An antibody Fv against a MaoC-like domain-containing protein

An alanine followed by two glycines marks a short loop between two strands of the target, a MaoC-like domain-containing protein from Eubacteriales. This loop and the strands around it form the site addressed here by an antibody Fv. All structures and binding outcomes described are computed predictions, and none has been measured.

The target sequence: MKYALLQTVEAGASLIPVVKHLNQDKIDMFGVLSGATGSVHVDPVYCANSPFKTTLAHGFLTMAYASEMMELNFGMDWATSGEIEVKFIGQAHPGDTVLTQGTVTKAEERENGLYVECALTVLNQAGGNVMVGTASLIKKK

The starting Fv: VH: QVQLQQWGAGLLKPSETLSLTCAVYGGSISDYKSSWIRQPPGKGLEWIGEIFNGGITYYNPSLKSRVTMSVDTSKNQFSLKVSSVTAADTAVYFCARGEGDEGAMDVWGKGTTVTVSS VL: QSVLTQPPSASGTPGQRVSISCSGSSSFNPDAHVWWYQQLPGTAPKLLIFNNDKRPSGVPDRFSGSKSGTSASLAISGLRSEDEADYYCAAFELSLVATVFGTGTKVTVL

Computed backbone of the complex, before any changes:
């Protein structure tokens, strides 16, 4: 995987975003790979009789998109020092398009490198929030 | 119940900067998007811009060069500035908030009438 | 860029059904969700319909929304005098991360 790497790491800088088109096959694949095969994710008949009406993408699948965005922007520094904290405040369904976006909120020199903190959100095609959070890393000198 | 309260100067001269503030009560500003919309007299609604979590902003392209929006999370407030105003900026300005994954702006301020003298 | 076009006016007598169209003038995304607002004179807009056909709590069921392809519609059945207002559709254009409002329809109750 090649990293695009964020060129300017300073407060206010916009991260390179990630756009994903969801379908049931992607949700099922994530379920198999992660072991998360609960009916709300993989059983459309079950979900049709629920308040959701359709299956849901896993919260961790949308969190994986946030991790992908961080890796795209910061490379191995994300892998070695990344921390992420999120709230799952909405749902994503098969057929949705989701946008992961973010902004650098802090870039502070420290003894072990540049401490970088980012705000992030995952939006659906209606402009609604699926997930919000923060992520941090140490960018090595 | 989430409520929005907005304020700011209502009478401006050309070339001045419009500055409006919106306070959020009964909910957190940081978890949802916050929007500004305006309506010139006798005309339709015009979206000005939106702030997402962490101050991530998007603006109407026709206004982008003159608009700045910001968030003060410690006060649970968000703000709009429009620079270099003209008579064309005369409008009622609304703040609004969209909750959850539905995207729709479901909570609105009462509006602030802004008049730019000619 | 994207424009959501509505008829400028619609009218009916009490008890009639009135429908308002909302059409994209360019690359209106057929998968975009549409919402509808009612604006009574001198007031802020109020959400009537979200996600094409869903009503918020407190909105009467005589208001209904629908969407087919690139066109959306708001219907008001059992028209009442208090329904006299301006009505706007809206949608979110994900590629621009922008909200677009329709041109607006003034509903008159005769």
């Amino acid at each position: 995987m090649k990293y695009a790497l964020l060129q300017t790491v300073e407060a206010g800088a916009s991260l390179i975003p990630v756009v994903k088109h969801l379908n049931q096959d992607k949700i099922d694949m994530f379920g198999v790979l992660s072991g998360a095969t609960g009916s709300v994710h993989v059983d459309p008949v079950y979900c049709a009789n629920s308040p959701f009406k359709t299956t849901l993408a896993h919260g961790f699948l949308t969190m994986a998109y946030a991790s992908e965005m961080m890796e795209l922007n910061f490379g191995m520094d994300w892998a070695t020092s990344g921390e992420i904290e999120v709230k799952f405040i909405g749902q994503a369904h098969p057929g949705d398009t989701v946008l992961t976006q973010g902004t650098v909120t802090k870039a502070e020199e420290r003894e072990n490198g540049l401490y970088v903190e980012c705000a992030l959100t995952v939006l659906n095609q209606a402009g609604g929030n699926v997930m919000v959070g923060t992520a941090s890393l140490i960018k090595k000198k | 119940q989430v409520q929005l309260q907005q304020w700011g100067a209502g009478l401006l001269k050309p070339s001045e900067t419009l500055s409006l503030t919106c306070a959020v009560y009964g909910g957190s500003i940081s978890d949802y998007k916050s929007s500004w919309i305006r309506q010139p007299p006798g005309k339709g609604l015009e979206w000005i811009g939106e702030i997402f979590n962490g101050g991530i902003t998007y603006y109407n392209p026709s206004l982008k060069s003159r608009v700045t929006m910001s968030v003060d999370t410690s006060k649970n407030q968000f703000s709009l500035k429009v620079s270099s105003v003209t008579a064309a900026d005369t409008a009622v300005y609304f703040c609004a908030r969209g909750e959850g994954d539905e995207g729709a702006m479901d909570v609105w301020g009462k509006g602030t009438t802004v008049t730019v003298s000619s | 860029q994207s424009v959501l076009t509505q008829p400028p006016s619609a009218s009916g007598t009490p008890g009639q059904r009135v429908s308002i169209s909302c059409s994209g003038s360019s690359s209106f995304n057929p998968d975009a969700h549409v919402w509808w607002y009612q604006q009574l004179p001198g007031t802020a807009p109020k959400l009537l319909i979200f996600n094409n056909d869903k009503r918020p709590s407190g909105v009467p069921d005589r208001f209904s929304g629908s969407k087919s392809g690139t066109s959306a519609s708001l219907a008001i059945s059992g028209l009442r005098s208090e329904d006299e207002a301006d009505y706007y559709c809206a949608a979110f254009e994900l590629s621009l991360v922008a909200t677009v409002f329709g041109t607006g329809t003034k509903v008159t109750v005769l």

Binder residues carry H: for the heavy chain or L: for the light chain, and target residues have no prefix. Numbering runs sequentially along each chain and follows no antibody scheme. At the start, the light chain rests against the loop alanine, A126, and against T97 and L99, while CDR-H3 forms a backbone hydrogen bond with N129 and CDR-H2 lies across the strands. Each mutant is made from, and compared with, the best design so far, called the template.

The first mutation, H:I56P, replaces a CDR-H2 isoleucine that rests on T121. On a quick pass, it seems to help predicted binding, and the mutant becomes the template. Proline lies against A119 and L120 as well as T121. Nearby, H:F52 trades L123 for I89 and V132, and H:Y58 reaches T121, while H:N53 eases off V132 and H:D31 loses its salt bridge to K87. The compact nonpolar ring probably lets the loop settle closer to the strands.

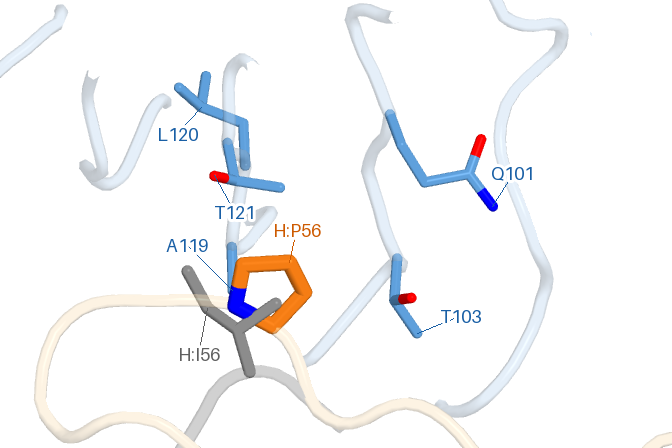
H:I56P near A119, L120 and T121, with the old binder laid onto the new pose, the old side chain in gray, the new one in orange and target residues in blue. Only one of the repeated predictions is pictured each time, with dashes for its possible hydrogen bonds; a bond that most other predictions lack is treated as absent in the text.

H:F52P puts proline in place of the CDR-H2 phenylalanine that now covers I89, N129 and V132. Given this mutation, the binder is predicted to bind far worse. No reliable arrangement of the complex emerges. Proline is probably too short to cover this largely nonpolar patch, and it may also distort the backbone.

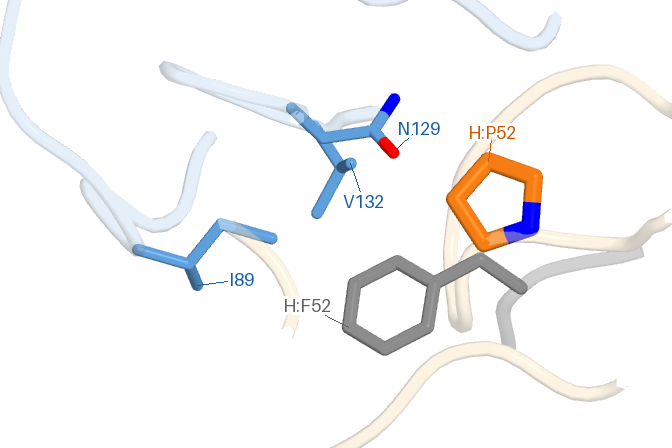
H:F52P, shown with target residues I89, N129 and V132.

In CDR-H3, H:G103N adds a side chain to a glycine that only grazes A126, G127 and G128. If the binder takes it on, engagement is expected to be severely impaired. The Fv cannot be placed with confidence, perhaps because an asparagine has no room so near the target loop.

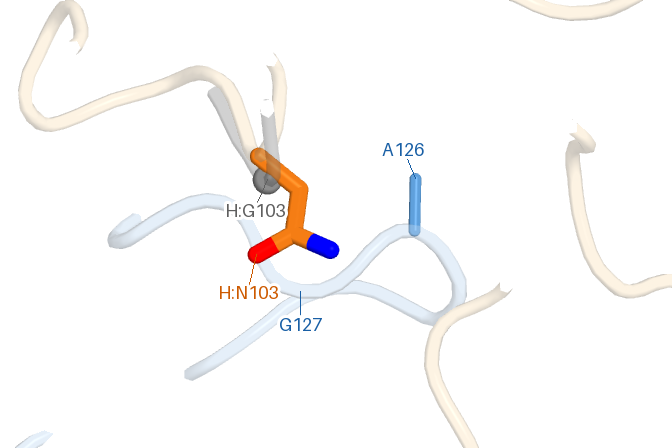
H:G103N, shown with target residues A126 and G127.

H:P56Y exchanges the proline on A119, L120 and T121 for a tyrosine. The modelled grip of this mutant loosens, so the template keeps proline. Its position on the target is uncertain, but a large aromatic group plausibly cannot reproduce the close fit of the small ring.

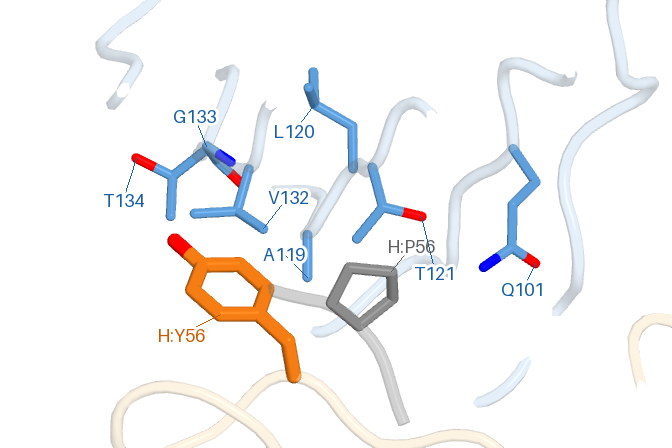
H:P56Y, with A119, L120, T121 and neighboring target residues.

H:Y58L substitutes leucine for a CDR-H2 tyrosine lying against Q101, T121 and L123. At first look, it seems to help computed binding, and it joins H:I56P in the template. Leucine only brushes Q101 and L123, so the contacts do not explain the gain. Removing bulk may let the rest of the interface seat more easily.

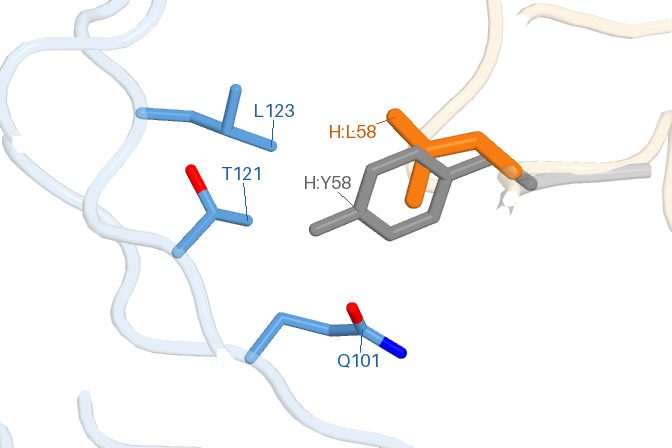
H:Y58L, shown with target residues Q101, T121 and L123.

In CDR-L3, L:V97M replaces a valine that sits on L99 and Q101. With methionine here, the binder is expected to bind worse, and valine stays. Methionine touches the same two residues. Elsewhere, H:K33 gains a hydrogen bond to N129, H:G100 loses one to that residue, and H:D101 leaves G90. The longer side chain may nudge the whole Fv out of position.

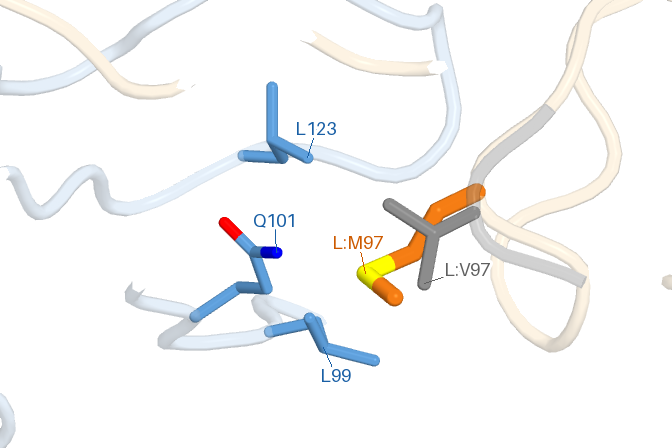
L:V97M, shown with target residues L99, Q101 and L123.

H:F52H swaps the phenyl ring on I89, N129 and V132 for an imidazole. If the binder adopts it, predicted engagement is greatly impaired. Histidine holds only I89, and CDR-H3 loses hydrogen bonds to N129 and A126 along with its contact with I89. The smaller, more polar ring is probably a poor partner for the hydrocarbon side chains of I89 and V132.

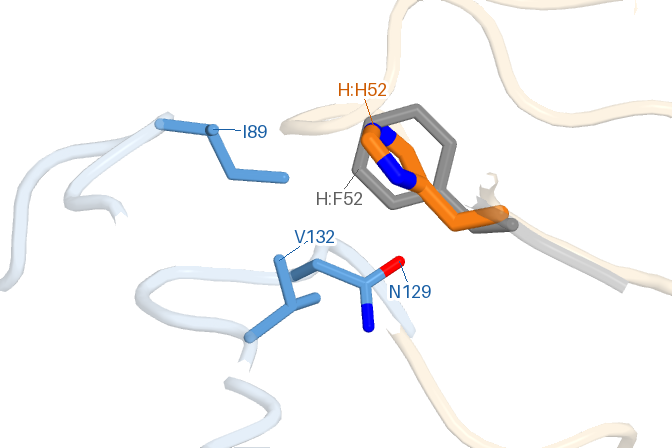
H:F52H, shown with target residues I89, N129 and V132.

H:F52I replaces the same phenylalanine, on the same three residues, with a branched aliphatic side chain. The computed grip neither tightens nor loosens appreciably, and the template is unchanged. Isoleucine keeps N129 and V132, though both it and H:D101 lose I89, and one hydrogen bond to N129 passes from H:G100 to H:K33. Nonpolar bulk appears to matter more here than aromaticity.

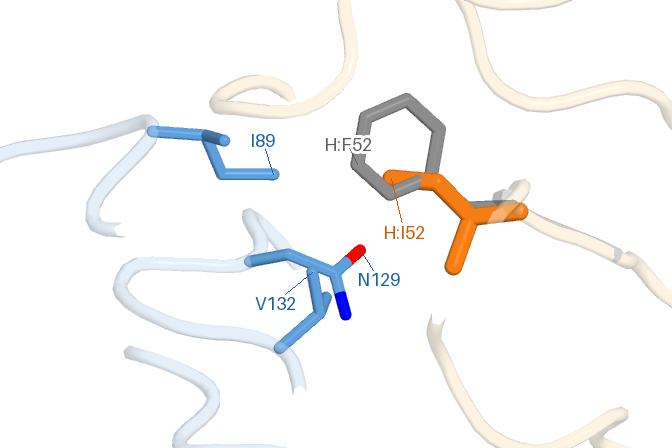
H:F52I, shown with target residues I89, N129 and V132.

H:P56Q brings a flexible amide to the position where proline meets A119, L120 and T121. A quick assessment suggests that it hurts predicted binding badly. Glutamine keeps A119 and L120, trades T121 for V132, and hydrogen bonds to the backbone of G133. The H:D31 salt bridge to K87 returns and H:L58 meets L123, but H:G54 loses its backbone bond to G133, H:F52 leaves N129, and H:D101 leaves I89. Proline probably supports a loop shape worth more than the added contacts.

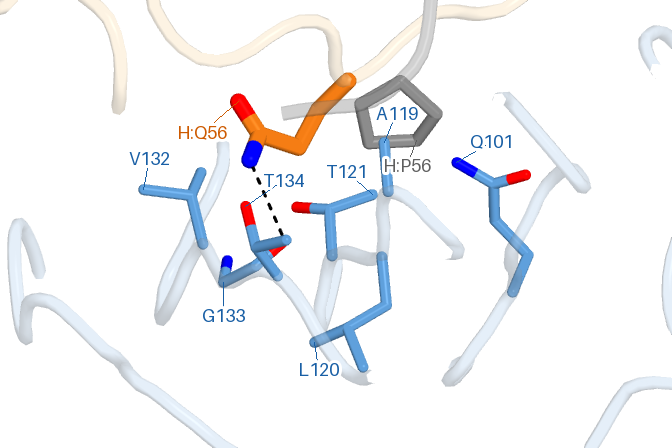
H:P56Q, with target residues including A119, L120, T121, V132 and G133.

H:G103R places arginine at the CDR-H3 glycine, which in the current template forms a backbone hydrogen bond with A126. If given this mutation, the binder is predicted to bind much worse. As with asparagine, there is no dependable model of the complex. Both results suggest that the close approach needs either the small size of glycine or its backbone freedom.

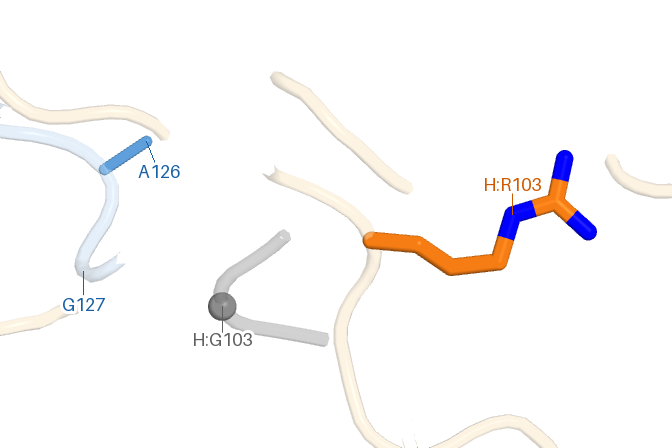
H:G103R near A126 and G127, with the mutant laid onto the earlier design's pose.

L:V97W sets an indole ring where valine touches L99 and Q101. If the binder takes it on, its modelled engagement is sharply impaired. The placement is too uncertain for new contacts to be read. Tryptophan fares worse than methionine, which is consistent with limited space over these two residues.

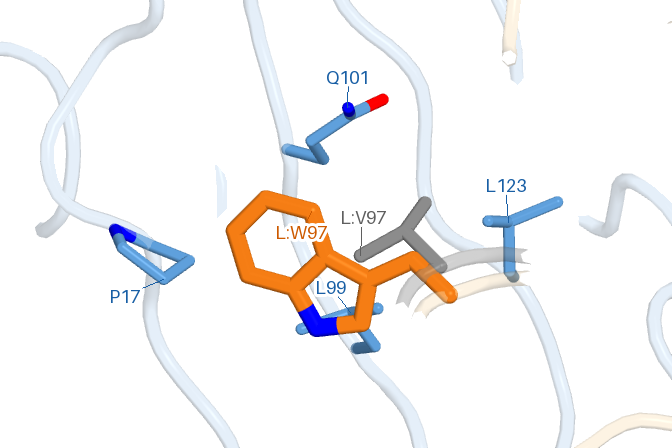
L:V97W, shown with target residues P17, L99, Q101 and L123.

In CDR-L1, L:H33Q changes a histidine that leans on A126. The predicted grip stays about the same, and histidine is retained. Glutamine also leans on A126, although the backbone bond from H:G103 to that alanine is lost. Either side chain seems able to cover the small residue.

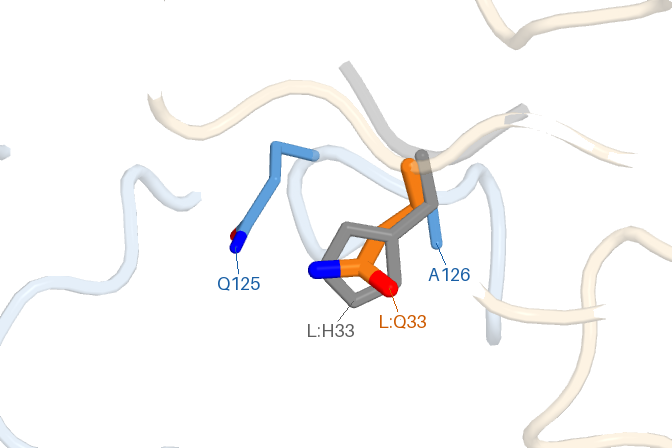
L:H33Q, shown with target residues Q125 and A126.

L:L94M replaces a CDR-L3 leucine in contact with T97, L99 and Q125. On a quick reading, it seems to help modelled binding, and it is carried into the template. Methionine keeps all three contacts and adds V98 and N124. Its unbranched, flexible chain probably follows the surface of the adjacent strands better than the forked end of leucine does.

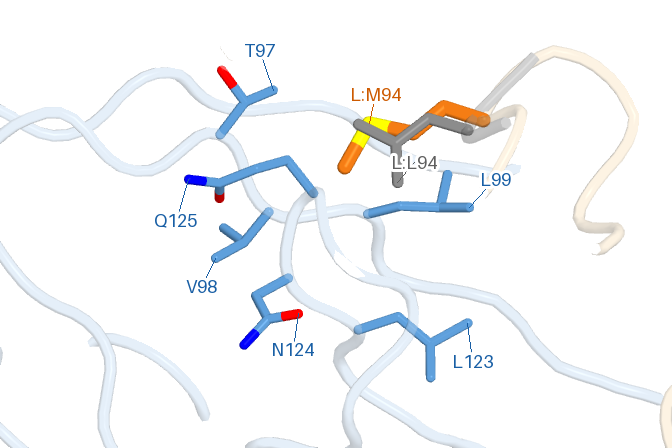
L:L94M, with target residues including T97, V98, L99, N124 and Q125.

H:N53Y puts tyrosine in place of a CDR-H2 asparagine that only skims V132. Given this mutation, the binder is expected to bind about as well as before, and the template stands. Tyrosine also just skims V132. H:K33 gains a hydrogen bond to N129 as H:G100 loses one, H:F52 leaves N129, and the bond between H:G54 and G133 disappears. These shifts do not readily explain the even result, though the side chain itself appears peripheral.

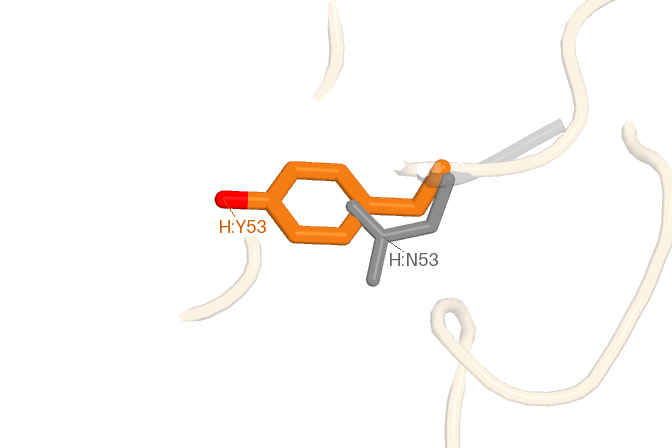
H:N53Y, with no target residue close enough to be drawn.

H:G100T introduces threonine at a CDR-H3 glycine whose backbone hydrogen bonds with N129. If the binder takes on this mutation, its computed engagement is impaired, and glycine stays. The bonds to N129 survive, but H:D101 comes away from I89 and G90, and H:F52 from N129. The branched side chain may reshape the loop enough to displace its neighbors.

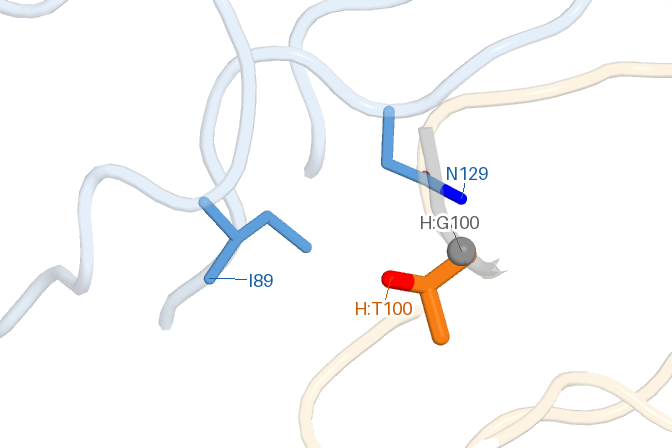
H:G100T, shown with target residues I89 and N129.

The best design overall is H:I56P + H:Y58L + L:L94M. It is predicted to bind far better than the starting Fv, and its interface is modelled with confidence.

Its sequence: VH: QVQLQQWGAGLLKPSETLSLTCAVYGGSISDYKSSWIRQPPGKGLEWIGEIFNGGPTLYNPSLKSRVTMSVDTSKNQFSLKVSSVTAADTAVYFCARGEGDEGAMDVWGKGTTVTVSS VL: QSVLTQPPSASGTPGQRVSISCSGSSSFNPDAHVWWYQQLPGTAPKLLIFNNDKRPSGVPDRFSGSKSGTSASLAISGLRSEDEADYYCAAFEMSLVATVFGTGTKVTVL

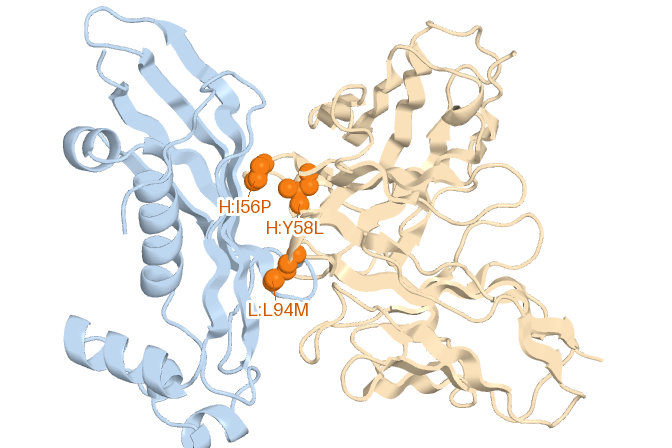
The whole final complex, with the target in pale blue, the binder in pale orange and the side chains of H:I56P + H:Y58L + L:L94M as orange spheres.

The predictions favor a binder that lays well-fitted nonpolar side chains on the target's strands and brings its own backbone close to the loop from A126 to N129. On the strands, this means compact, rigid H:P56 over A119 to T121, phenylalanine or isoleucine at H:52 beside V132, flexible L:M94 across T97 to L99, and small L:V97 on L99 and Q101. Leucine is preferred to tyrosine at H:58 despite touching less. At the loop, H:G100 and H:G103 are best left as glycines, while L:H33, L:W35 and L:F92 surround A126. Hydrogen bonds from H:K33 to G127, H:G100 to N129 and H:G54 to G133 add polar anchors. Glutamine at L:33 and tyrosine at H:53 are tolerated without benefit. The predictions argue against proline or histidine at H:52, tyrosine or glutamine at H:56, longer or bulkier residues at L:97, and added side chains at either CDR-H3 glycine that meets the loop.